User: The target is a DUF86 domain-containing protein from Cyanophyceae: MSRVNPAIVMAKLAYMKQYLLDLIRFKDISLEDYLNSDNHYVVERLLQLIADVQTDVNRHLIKGLGGVQPRENAETAIVINSLGVIEIGLAQKMSASIGLRNVIVHLYDELNPEIVHGAISKTITDYAQYQRQILNYLDALEKNNDA

My starting minibinder is: MDEEFLETYAEMIRYAQRLAKAYEEAADDDDDDDDDDDDERNAKLLKAVVKALEEYRSILLNQ

Where do they meet?

Advisor: Two binder helices lie across a mostly helical site, spanning target residues Pro6 to Lys27 and Ile124 to Glu142. All structures and outcomes here are computed, not measured.

User: Binder Thr8 hydrogen-bonds to target Lys17 and rests against Arg132. Does T8I damage the interface?

Advisor: Yes, binding is predicted to suffer. Isoleucine still meets Arg132 but lacks the hydroxyl for Lys17, and binder Glu7 loses its salt bridge to Arg132. Either loss could contribute.

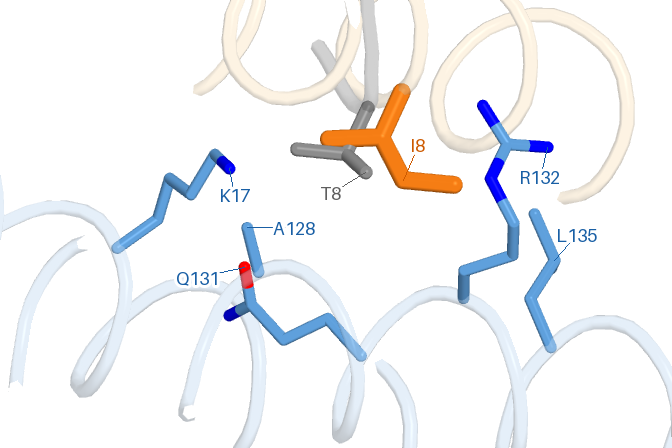
T8I near target Lys17 and Arg132, with the old side chain gray, the new one orange and target residues blue. Throughout, dashed lines are the polar contacts of just the one model drawn; the description keeps to bonds found in a majority of the models.

User: Binder Tyr56, in the second helix, lies against target Gln18 and Leu21, hydrogen-bonding to Gln18. Should I expect Y56L to change binding?

Advisor: No, predicted binding stays about level. Leucine touches both residues without the hydrogen bond, suggesting that nonpolar packing is enough.

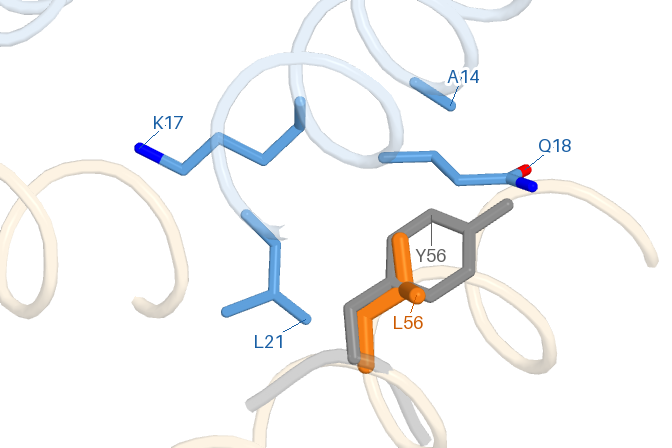
Y56L beside target Gln18 and Leu21.

User: Binder Asp2, in a loop, forms a salt bridge with target Lys27. Is D2L worse than the best design so far?

Advisor: No, it is predicted to be equivalent. Leucine only grazes target Ile24, so that peripheral salt bridge seems dispensable.

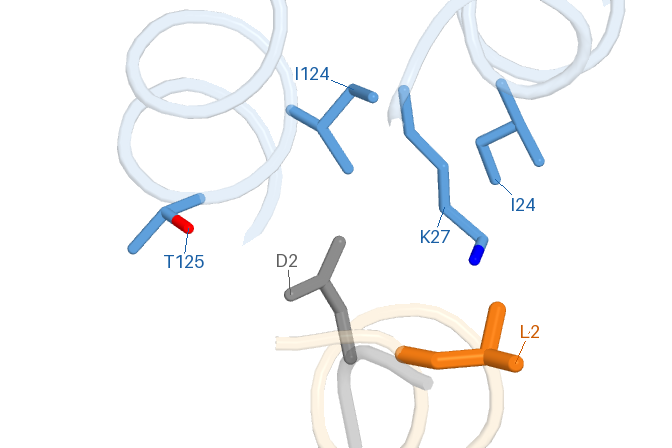
D2L near target Ile24 and Lys27.

User: Binder Leu53 sits against target Ala14 and Lys17. Does L53A leave binding intact?

Advisor: No, predicted binding falls sharply, and no reliable bound arrangement emerges. Alanine plausibly leaves a gap between the helices.

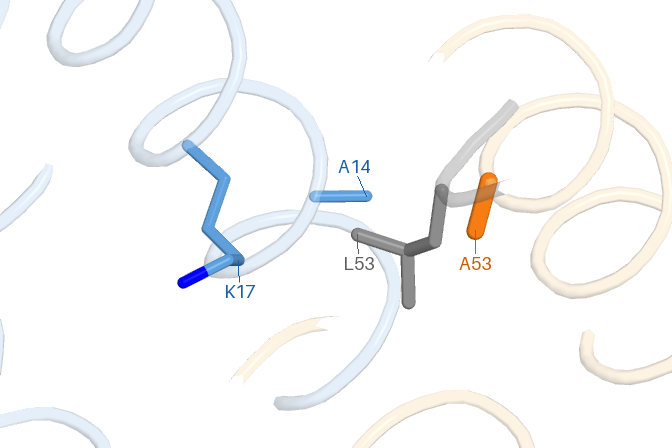
L53A facing target Ala14 and Lys17.

User: Binder Leu46 covers target Ala7 and Met10. Is L46V worth it?

Advisor: Probably not; binding is predicted to fall. Valine keeps Ala7 but seems too short for Met10, and a new contact from binder Tyr23 to Ala7 does not compensate.

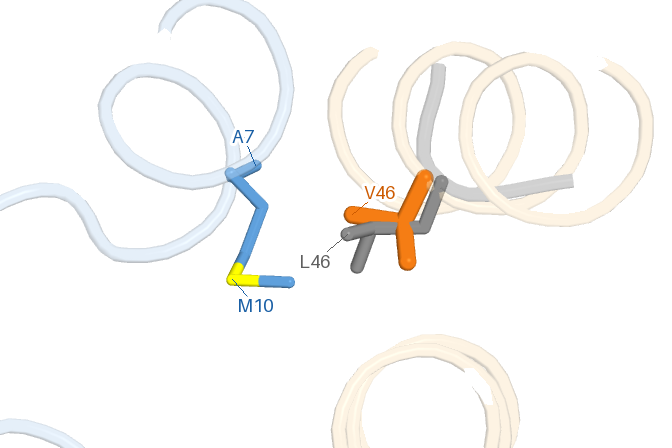
L46V beside target Ala7 and Met10.

User: Binder Lys44 makes no lasting contact with the target. Does K44E harm the interface?

Advisor: No, binding likely holds. Glutamate also stays clear of the target, presumably why reversing the charge matters little.

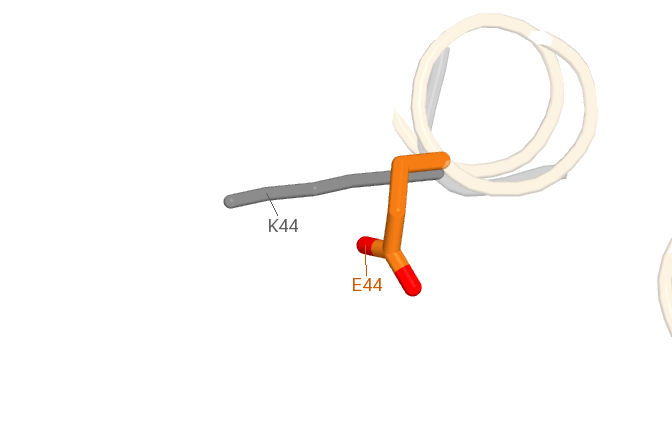
K44E, with no target residue close enough to draw.

User: Binder Tyr15, in the first helix, nestles against target Met10, Leu135, Leu138 and Asp139. What should I expect from Y15R?

Advisor: A large predicted loss of binding. Arginine gains a salt bridge to target Asp139 and hydrogen bonds to Asn136 and the Leu135 backbone, but abandons Met10 and Leu138. Binder Met12 and Leu19 lose packing too. Polar bonds apparently cannot replace coverage of this hydrophobic patch.

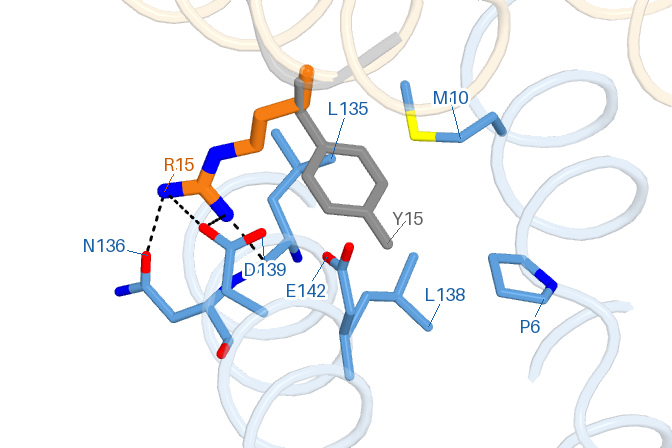
Y15R among target Met10, Leu135, Asn136, Leu138 and Asp139.

User: Binder Glu11 forms a salt bridge with target Arg132. Is the E11W variant worse?

Advisor: Yes, predicted binding is weaker. Tryptophan lies against Arg132 but cannot pair with its charge, which probably explains the drop.

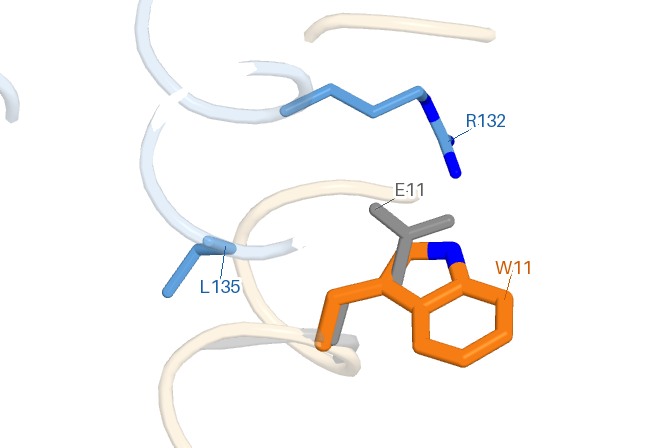
E11W near target Arg132 and Leu135.

User: Binder Leu45 touches target Ala7 and Ala11. Does L45E preserve binding?

Advisor: No, it impairs predicted binding. Glutamate retains only Ala11, and a carboxylate likely suits these nonpolar methyl groups poorly.

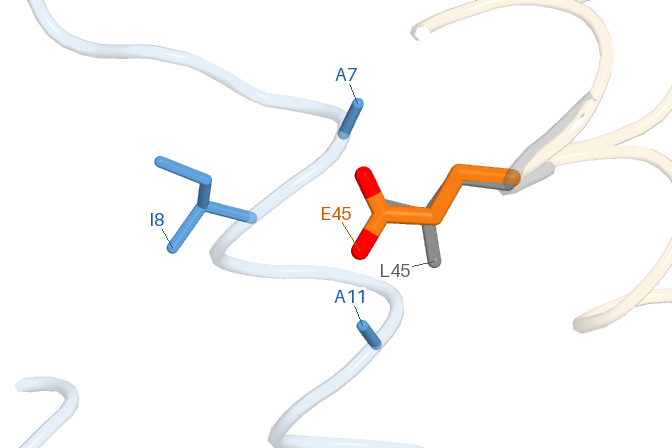
L45E beside target Ala7 and Ala11.

User: Back to binder Leu53, against target Ala14 and Lys17. Is L53F worthwhile?

Advisor: Probably not; binding is predicted to fall steeply, with no trustworthy model of the complex. The ring may be too bulky for a space that alanine underfills.

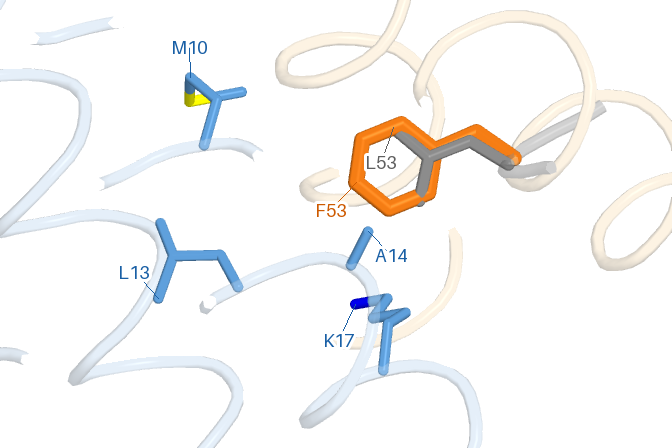
L53F near target Leu13, Ala14 and Lys17.

User: Binder Phe5 contacts target Lys17, Leu20, Ile24, Ile124 and Ala128, and its backbone hydrogen-bonds to Lys17. Does F5H damage the interface?

Advisor: No, it likely benefits binding, and becomes the best design so far. Histidine keeps those contacts except Ala128 and adds a hydrogen bond to Lys17, while binder Tyr56 now reaches Lys17 too. A ring that both packs and accepts a hydrogen bond seems to suit this spot.

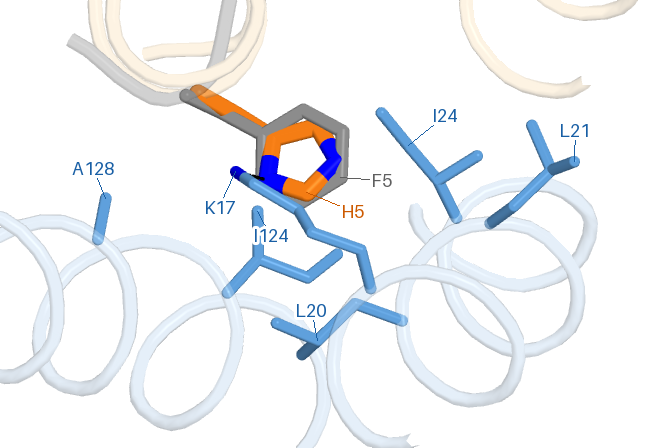
F5H among target Lys17, Leu20, Ile24 and Ile124.

User: With F5H carried forward, binder Thr8 hydrogen-bonds to target Lys17 and touches Ala128 and Arg132. Should I expect T8I to change binding now?

Advisor: No, this time predicted binding is about unchanged, so Thr8 stays. Isoleucine packs against all three. Binder His5's extra bond to Lys17 may make the hydroxyl less necessary than before.

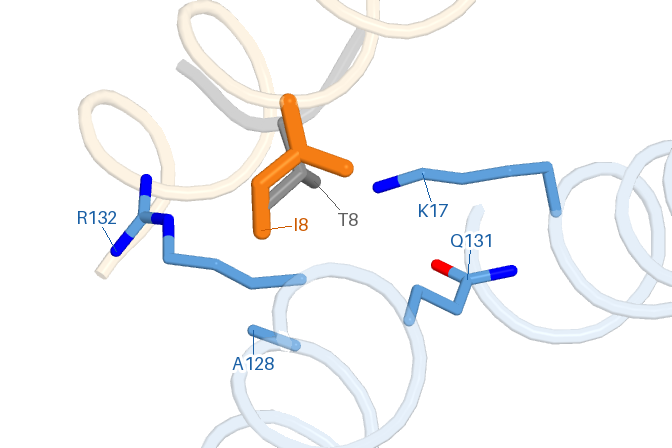
T8I near target Lys17, Ala128 and Arg132.

User: Binder Tyr15 still meets target Met10, Leu135, Leu138 and Asp139. Is Y15M worse than the best design so far?

Advisor: Yes, it is predicted to be worse. Methionine reaches the same residues, though binder Met1, Thr8 and Met12 lose contacts. A flexible chain may cover this patch less well than a flat ring.

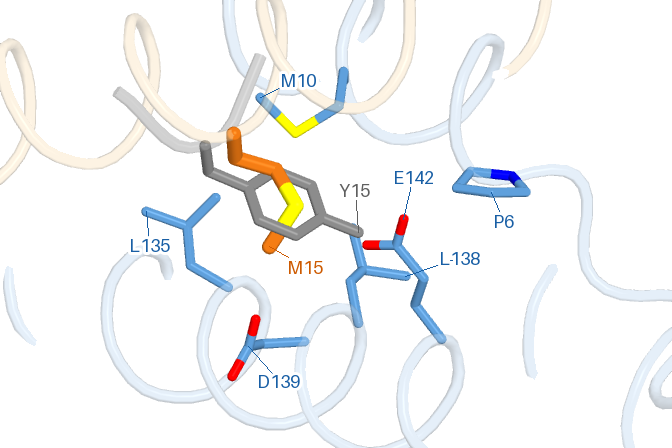
Y15M against target Met10, Leu135, Leu138 and Asp139.

User: And does Y15F, at that same patch, leave binding intact?

Advisor: Yes, and it improves predicted binding, making F5H/Y15F the best design so far. Phenylalanine has the same neighbors, so contacts alone do not explain the gain. Perhaps it keeps the ring's fit without the cost of burying a hydroxyl.

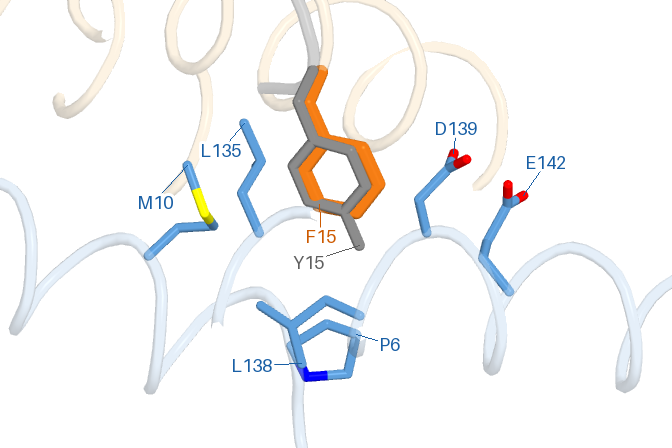
Y15F against target Met10, Leu135, Leu138 and Asp139.

User: In that design, binder Tyr56 touches target Lys17, Gln18 and Leu21, hydrogen-bonding to Gln18. Is Y56H worth it?

Advisor: Probably not; a drop in binding is predicted. Histidine loses Lys17 and the hydrogen bond, and binder Glu4 leaves target Arg132. Since leucine was tolerated earlier without that bond, histidine's polarity beside Leu21 may be the problem.

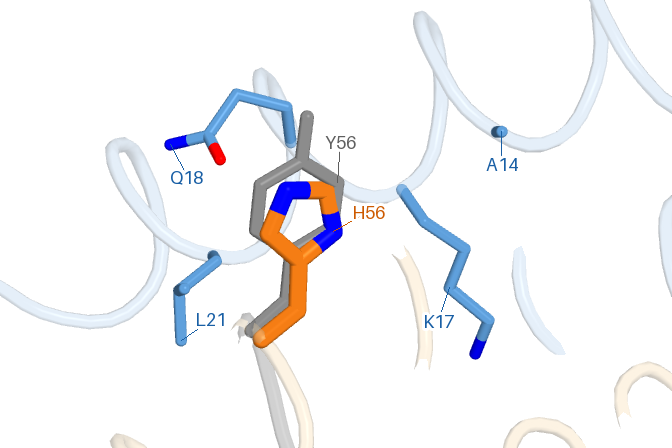
Y56H near target Lys17, Gln18 and Leu21.

User: Binder Glu4 contacts target Ala128 and Gln129 and forms a salt bridge with Arg132. Does E4V hurt?

Advisor: No, binding likely holds, though the replacement is not kept. Valine touches only Ala128. Binder Glu7 and Glu11 may satisfy Arg132 well enough.

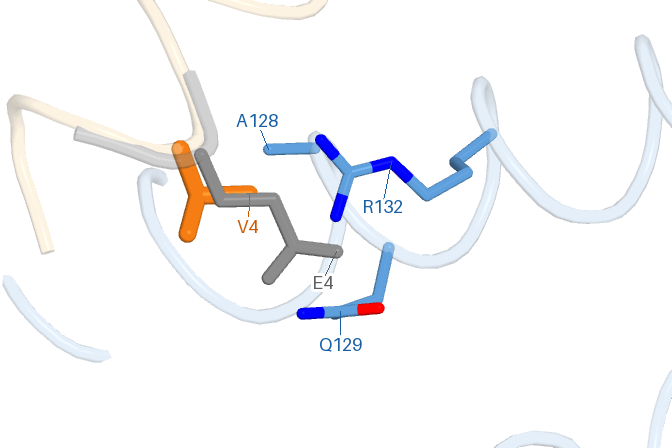
E4V near target Ala128, Gln129 and Arg132.

User: Binder Val49 sits against target Met10, Ala11 and Ala14. Should I expect V49Y to change binding?

Advisor: Yes, predicted binding is much worse, and the binder cannot be placed with confidence. The helices probably approach too closely here to admit tyrosine.

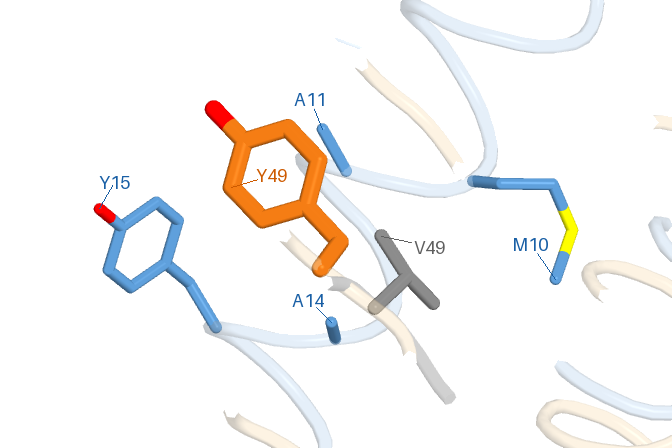
V49Y facing target Met10, Ala11 and Ala14.

User: Binder Leu53 still contacts target Ala14 and Lys17. Is the L53V variant worse?

Advisor: Yes, predicted binding weakens, though less drastically than with alanine or phenylalanine. Valine keeps Lys17 but misses Ala14, and binder Glu4 loses its packing. Leucine's length and shape seem to fit best.

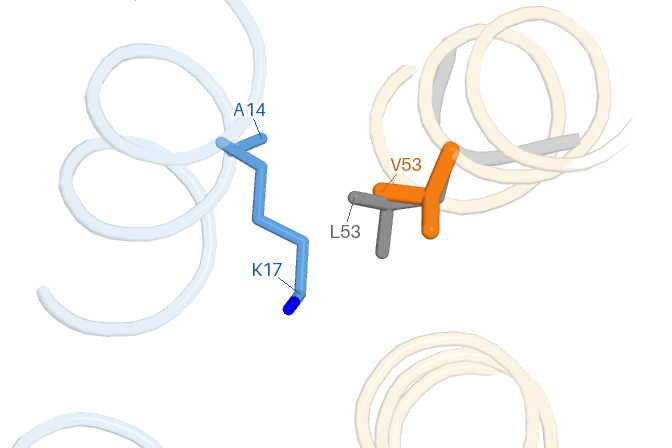
L53V facing target Ala14 and Lys17.

User: Which design comes out best overall?

Advisor: F5H/Y15F, predicted to bind far better than the start, with a confidently modelled interface. Its sequence is: MDEEHLETYAEMIRFAQRLAKAYEEAADDDDDDDDDDDDERNAKLLKAVVKALEEYRSILLNQ

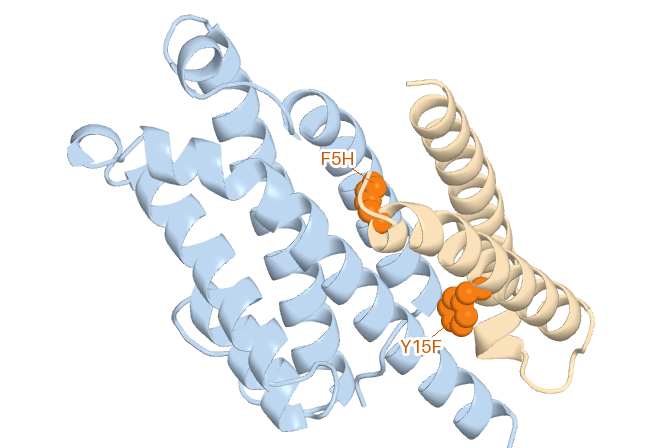
The final complex, with the target pale blue, the binder pale orange and the changed side chains, His5 and Phe15, as orange spheres.

User: So what does this target want from a binder?

Advisor: The predictions favor closely fitted hydrophobic side chains along the binder's second helix: leucines at 45, 46 and 53 and a compact valine at 49, covering target Ala7, Met10, Ala11 and Ala14. At binder position 56, tyrosine or leucine serves against target Leu21.

On the first helix, they favor phenylalanine at 15 for the target's Met10, Leu135 and Leu138 patch, histidine at 5 for target Lys17, and glutamate at 11 for target Arg132. Binder positions 2, 4 and 44 appear tolerant, as does 8 once His5 is present.

They argue against charge at binder positions 15 and 45, large rings at 49 and 53, shorter side chains at 46 and 53, and histidine at 56.